A tyrosine on a helix of the target, a DUF1858 domain-containing protein from Bacillota, offers a binder both an aromatic face to lean against and a hydroxyl for hydrogen bonding. The binder here is a nanobody.

Target sequence: MARTITKDMLIPEILEMDPYIANMLMAQGMHCISCYAAAGESLAEAMFVHGYSADDIDVMVNELNDYLKQKEEYEAENDAEARKAAGVEPADASSENV

Starting nanobody: QVQLQESGGGLVQAGGSLRLSCAASGHTFGIYVMGWFRQAPGKEREFVGAILLFEDKISYADSVKDRFTISRDNAKNTVYLEMNNLKPEDTAVYYCAASRRILRDMSRPEYYDYWGQGTQVTVSS

The predicted pose of the binder on its target:
Amino acid sequence: MARTITKDMLIPEILEMDPYIANMLMAQGMHCISCYAAAGESLAEAMFVHGYSADDIDVMVNELNDYLKQKEEYEAENDAEARKAAGVEPADASSENV
Amino acid sequence: QVQLQESGGGLVQAGGSLRLSCAASGHTFGIYVMGWFRQAPGKEREFVGAILLFEDKISYADSVKDRFTISRDNAKNTVYLEMNNLKPEDTAVYYCAASRRILRDMSRPEYYDYWGQGTQVTVSS
């Protein structure tokens, strides 16, 4: 699924999309992710409480979506390489893993 | 805007050990790879090793494999290079680097967007 994060999505929804997102939020100072999730706050609401500007929120949203896009591309390349290796790996096939 | 600060360098006898640290600060949430390069006088900058942060996948240069270990501290945006069984040929300035890209090939210095100032490691015989 090609879901895109928006600033109005709830923290629990965002964390469900990818486990590394919690690390990204904590790296920028949002250390109590479970608190925001329990409160049912949106990303914008949680960031506003921490003193982030509207521009800062837009930057975070863009970086999270850039991460999801890059990870999707990385995983697609991994899947393509795995299929290539499996398709090439009969008894006499050369190894083509990279 | 990301700043990288290396520490832990110094003088050590051959066979000894050192641990380098690289602390990242600033807008670190867009960094997906952190790595170590080194440069001896008159030589090109050489890949040492790197970690892909979202899955902890680590790659090493063959010359340091089995002697060097990369680890990190999630809470502090810090990556470590544990160097064991050091040799005189390991003498170099060691640079921390970070990339905004999720990389399959982490060994290319041109893929890294941020660089530290470097820390000197000198291994005496």

That tyrosine is the target's Y74, and the nanobody's CDR2 and CDR3 loops meet around it, while CDR1 lies near the target's M24, Q28 and E63. Numbering runs sequentially along each chain and follows no antibody scheme. All structures, and all verdicts on binding, come from computation rather than measurement.

## Mutant 1

Problem: What does F29S, in CDR1, do to the starting nanobody?

Solution: It is predicted to improve binding and becomes the best design so far. Serine gives up the ring's contacts with the target's V59 and M60 but keeps M24 and Q28 and hydrogen-bonds to E63. The binder's H27 also gains hydrogen bonds to Q28 and E63, so polar contacts may outweigh the lost packing.

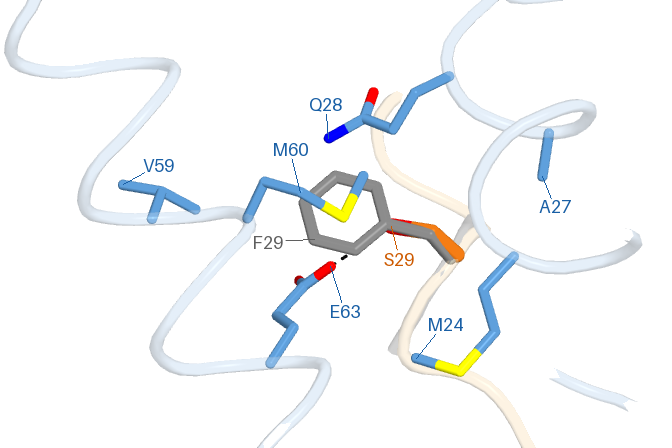
F29S beside the target's M24, Q28 and E63, with the old side chain gray, the new one orange and target residues blue. Throughout, dashed lines are the polar contacts of just the one model drawn; a bond that most other predictions lack is treated as absent in the text.

## Mutant 2

Problem: How does S29F/L52I/R100K, one edit per CDR, compare?

Solution: It ranks far worse. Phenylalanine regains the target's M60, but the hydrogen bonds from binder positions 27 and 29 disappear. I52 still meets the target's Y74, and K100 keeps the backbone bond to Q70. The lost bonds may contribute, though no edit is isolated.

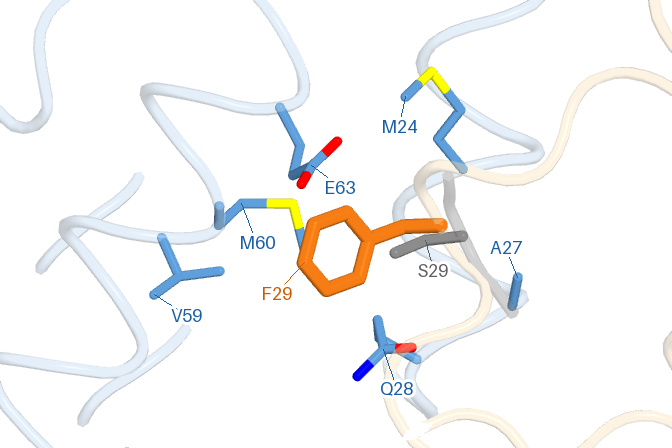
S29F with the target's M24, Q28, M60 and E63.

## Mutant 3

Problem: What follows from G30Y in CDR1?

Solution: Predicted affinity is lower. Tyrosine lies against the target's E63, which glycine only grazed, and the binder's L53 gains contact with the target's Y20. These added contacts do not explain the decline.

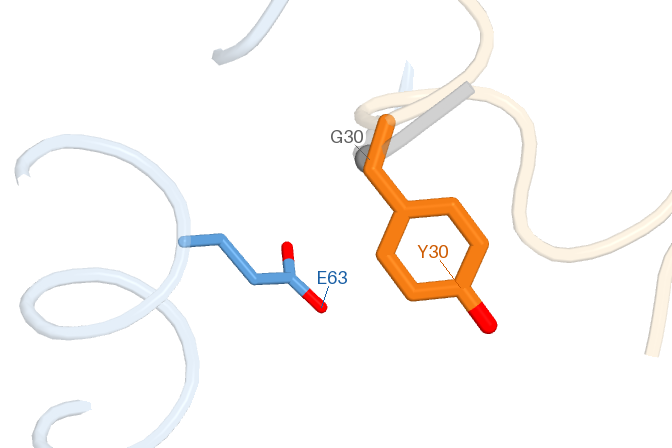
G30Y next to the target's E63.

## Mutant 4

Problem: How does S29F/G30S/Y32H, all within CDR1, fare?

Solution: This mutant ranks better, and all three edits carry forward. F29 again covers the target's hydrophobic M24, V59 and M60, while S30 settles against E63. H32 keeps the target's Y67 but releases M24 and Q70, and the binder's H27 loses its bonds. Since F29 merely restores the starting residue, the advance over the start lies with G30S, Y32H or both.

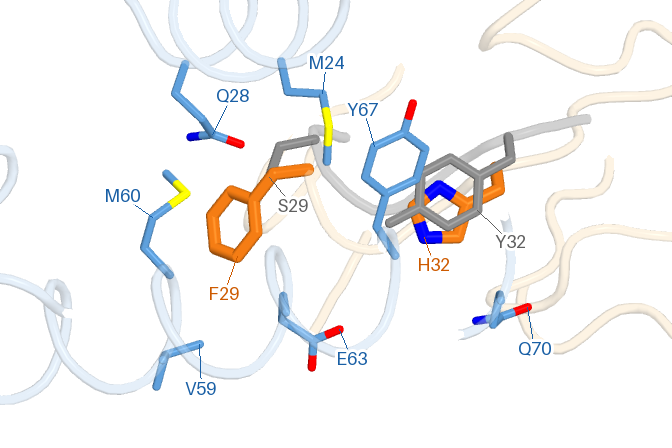
S29F and Y32H with the target's M24, M60, E63 and Y67.

## Mutant 5

Problem: What is the effect of I102M in CDR3?

Solution: Predicted affinity is about the same, so I102 stays. Methionine, also hydrophobic, fits against the same target residues, Y67, Q70, K71 and Y74, and retains the backbone bond to Q70. The binder's K57 replaces its E55 as hydrogen-bond partner to Y74.

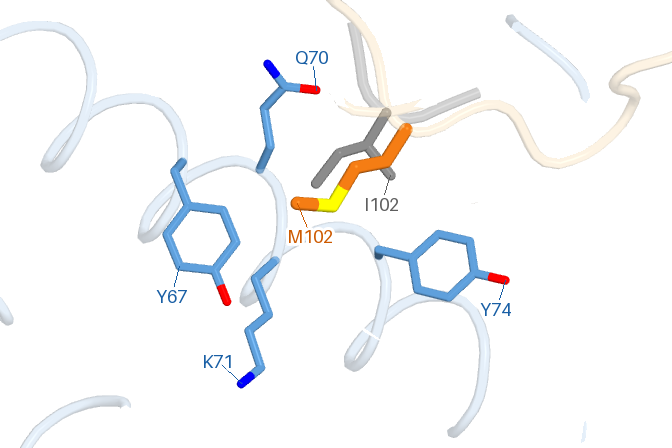
I102M among the target's Y67, Q70, K71 and Y74.

## Mutant 6

Problem: Where does H32W/L52V/R104H, spanning all three CDRs, rank?

Solution: It ranks far worse, with no reliable placement on the target. Previously, H32 touched the target's Y67, L52 touched Y74, and R104 bonded to Y74, E77 and N78. Histidine is shorter than arginine and mostly uncharged, so it probably cannot sustain the E77 salt bridge, but the other edits may matter too.

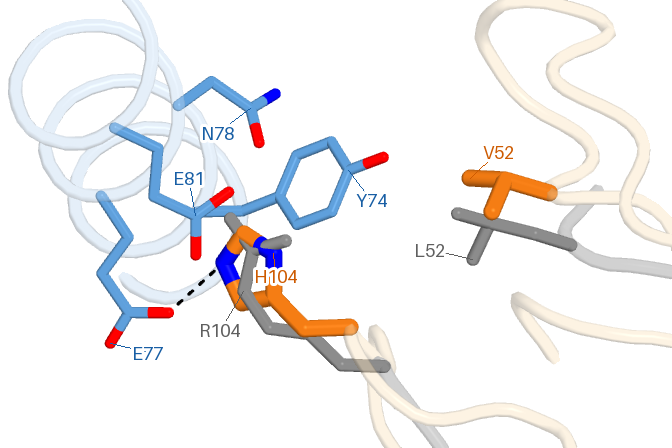
R104H and L52V with the target's Y74, E77 and N78.

## Mutant 7

Problem: What happens with H32L in CDR1 plus R101K/R104K in CDR3?

Solution: The combination is predicted to impair binding. L32 still touches the target's Y67, and position 101 remains peripheral. K104 shifts the salt bridge from the target's E77 to E81, keeping the N78 bond but losing the one to Y74's backbone. The binder's F29 and I102 lose V59 and Y67 respectively, so thinner packing may be responsible.

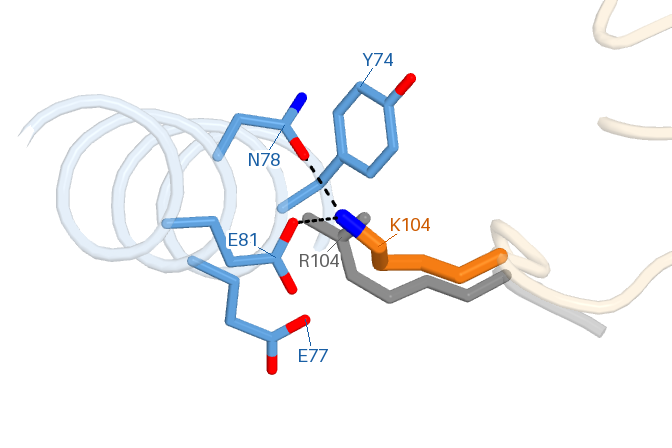
R104K with the target's Y74, E77, N78 and E81.

## Mutant 8

Problem: How does L52I/L53P in CDR2, joined by R101K in CDR3, perform?

Solution: It ranks worse. I52 preserves contact with the target's Y74, while positions 53 and 101 only skim Y20 and Q70, as before. The binder's I102 again loses the target's Y67. Mutant 7 shares both that loss and R101K, which suggests a link without proving one.

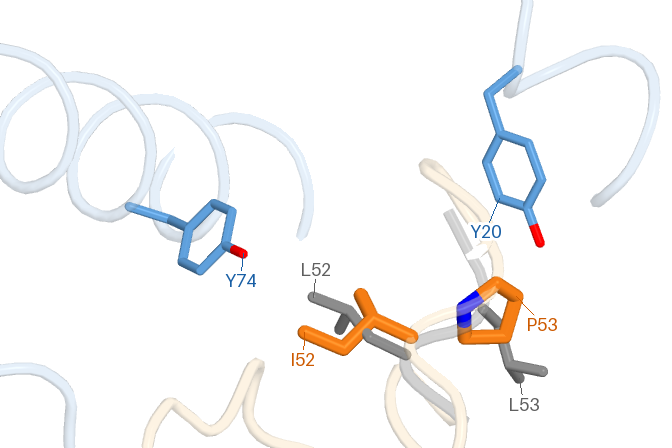
L52I and L53P near the target's Y20 and Y74.

## Mutant 9

Problem: What comes of G26L in CDR1 with R101L/I102A in CDR3?

Solution: Predicted affinity is far lower, and the nanobody shifts position. A102 holds the target's Q70 but loses Y67, K71 and Y74, while the binder's F29 leaves M24, V59 and M60. L26 stays marginal, and L101 finds the target's A82. Alanine is plausibly too small to fill isoleucine's place.

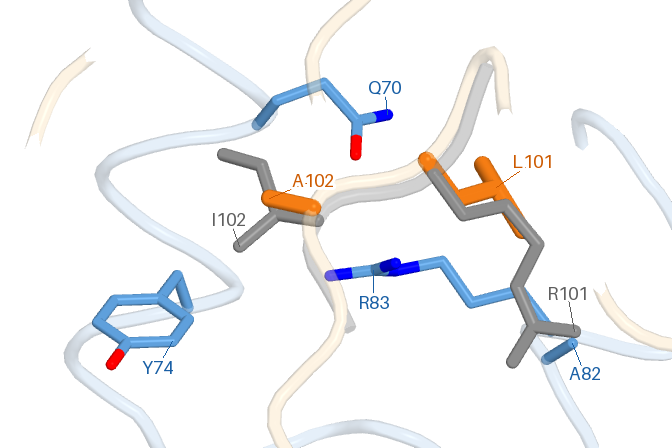
I102A and R101L near the target's Q70, Y74 and A82, with the old binder laid onto the new pose.

## Mutant 10

Problem: How does F29Y/F54Y/R104K, touching each CDR, compare?

Solution: Predicted affinity is higher, making this the best design so far. Y29 keeps the target's M24, Q28, M60 and E63, though not V59. Y54 retains the ring's contacts with the target's Y20, Y67, K71 and Y74 and adds a hydrogen bond to E75, which phenylalanine cannot make. K104 trades the salt bridge with E77 for one with E81. The E75 bond is a plausible benefit, but the credit cannot be divided.

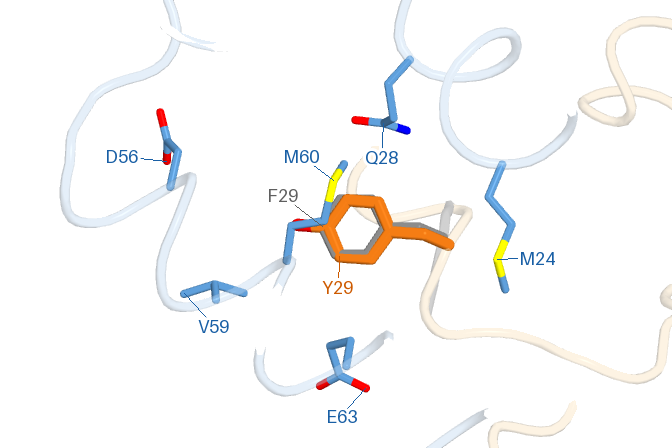
F29Y with the target's M24, Q28, M60 and E63.

## Mutant 11

Problem: What does E55F do in CDR2?

Solution: This edit is predicted to impair binding. Glutamate hydrogen-bonded to the target's Y74, whereas phenylalanine finds no lasting partner. The binder's framework residue R72 also loses its bond to the target's Y20, although Y29 gains V59. Y74 seems to favor a polar partner, which K57 supplied in mutant 5.

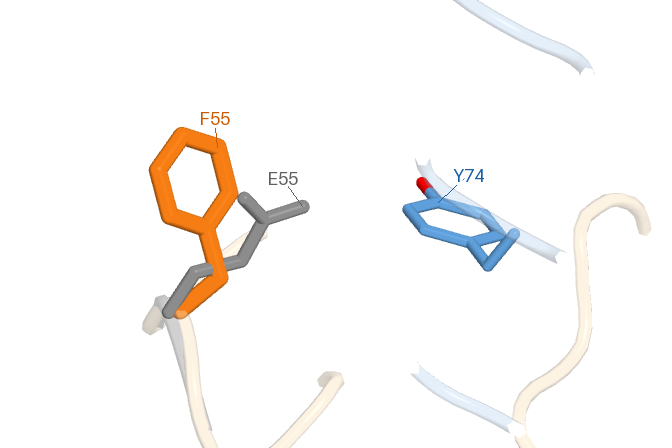
E55F beside the target's Y74.

## Mutant 12

Problem: What is the result of H32Y in CDR1?

Solution: The mutant ranks far worse. Tyrosine reaches the target's Y20, M24 and Q70 as well as Y67. However, the binder's G26 and T28 lose their hydrogen bonds to the target's Q28, and S30 leaves E63. The larger ring may unseat the rest of CDR1, costing more than it adds.

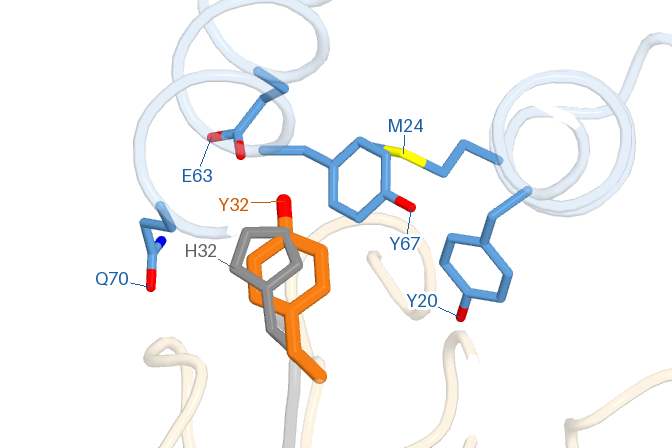
H32Y among the target's Y20, M24, Y67 and Q70.

## Mutant 13

Problem: How does Y29F/S30G in CDR1, with L53S in CDR2, fare?

Solution: Predicted affinity is far lower. F29 gains the target's V59 but loses M24, and G30 hardly reaches E63. Position 53 stays marginal, yet the neighboring Y54 loses the target's Y20. Weakened packing in both loops may account for the drop.

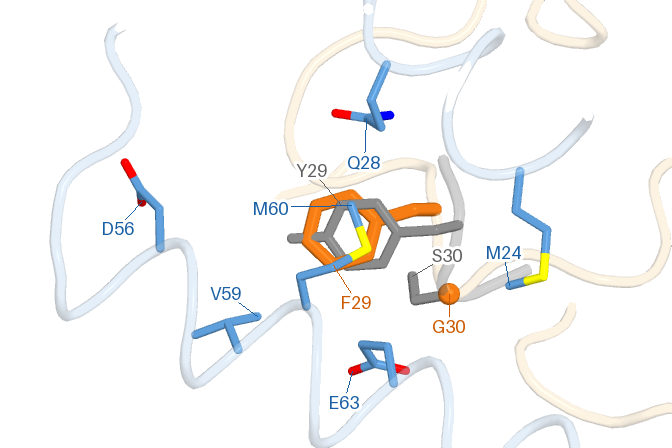
Y29F and S30G with the target's M24, V59, M60 and E63.

## Mutant 14

Problem: What follows from R100G/I102P/Y111M, all in CDR3?

Solution: It ranks far worse, and no dependable complex emerges. R100 had formed a salt bridge with the target's E63, R100 and I102 had backbone bonds to Q70, and Y111 had touched V98. Glycine removes the charge, while proline lacks a backbone NH and restricts the loop, so several causes are possible.

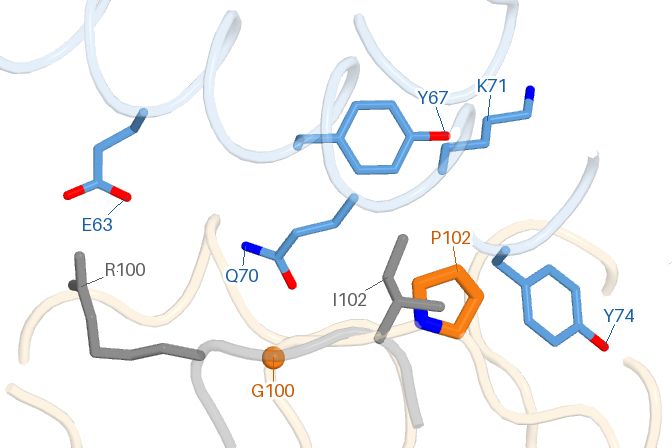
I102P and R100G with the target's E63, Y67, Q70 and Y74.

## Mutant 15

Problem: Where does L52E/E55Q in CDR2, with R101F in CDR3, rank?

Solution: This mutant ranks far worse, and its docking is uncertain. L52 and E55 had both engaged the target's Y74, while R101 only brushed Q70 and V98. A carboxylate at 52 may suit the aromatic ring poorly, but that edit is not tested alone.

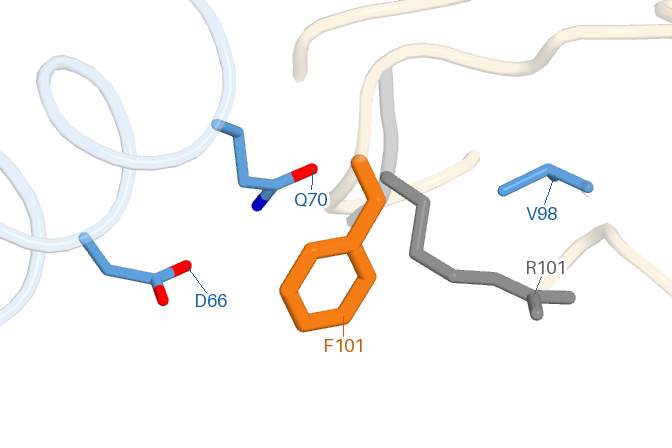
R101F near the target's D66, Q70 and V98, with the mutant laid onto the earlier design's pose.

## Mutant 16

Problem: What is the effect of I102Q/K104R/Y111V in CDR3?

Solution: The edits are predicted to impair binding greatly, leaving no trustworthy pose. Arginine at 104 was compatible with earlier designs, so suspicion falls more on polar glutamine between the target's Y67 and Y74, or on valine replacing the ring that touched V98.

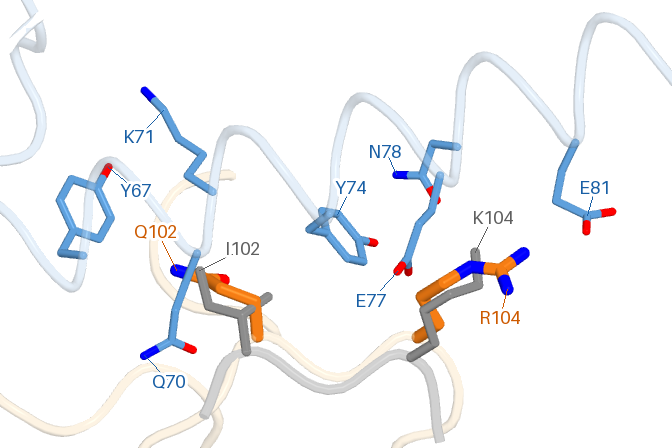
I102Q and K104R with the target's Y67, Y74, E77 and E81.

## What the target wants

The best design overall is mutant 10, which carries F29Y/G30S/Y32H/F54Y/R104K relative to the start. It ranks far better than the starting nanobody, and its interface is predicted with confidence.

Final nanobody: QVQLQESGGGLVQAGGSLRLSCAASGHTYSIHVMGWFRQAPGKEREFVGAILLYEDKISYADSVKDRFTISRDNAKNTVYLEMNNLKPEDTAVYYCAASRRILKDMSRPEYYDYWGQGTQVTVSS

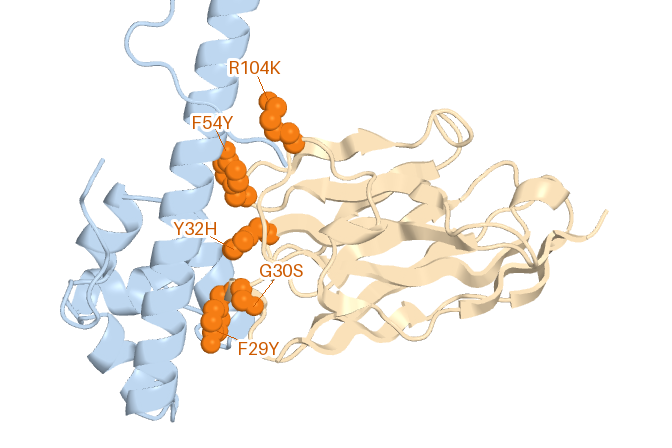
The final complex, target pale blue and binder pale orange, with side chains that differ from the start as orange spheres.

Around the target's Y67 and Y74, the predictions favor a sizeable hydrophobic side chain at binder position 102, either isoleucine or methionine, with its backbone bonded to Q70. They also favor leucine at 52, glutamate at 55 bonded to Y74, and a ring at 54, where tyrosine can reach E75. Long, positively charged side chains at 100 and 104 complement the target's E63 and its E77 or E81.

In CDR1, the favored arrangement is tyrosine at 29 over the target's M24 and M60, serine at 30 and histidine at 32, with the loop hydrogen-bonded to the target's Q28. Serine is also workable at 29.

Single edits argue against tyrosine at 30 or 32 and phenylalanine at 55. Combined edits warn, less directly, against alanine, proline or glutamine at 102, a charge at 52, and loss of the charge at 100 or 104. Added contacts alone do not ensure higher predicted affinity, especially when existing hydrogen bonds are lost.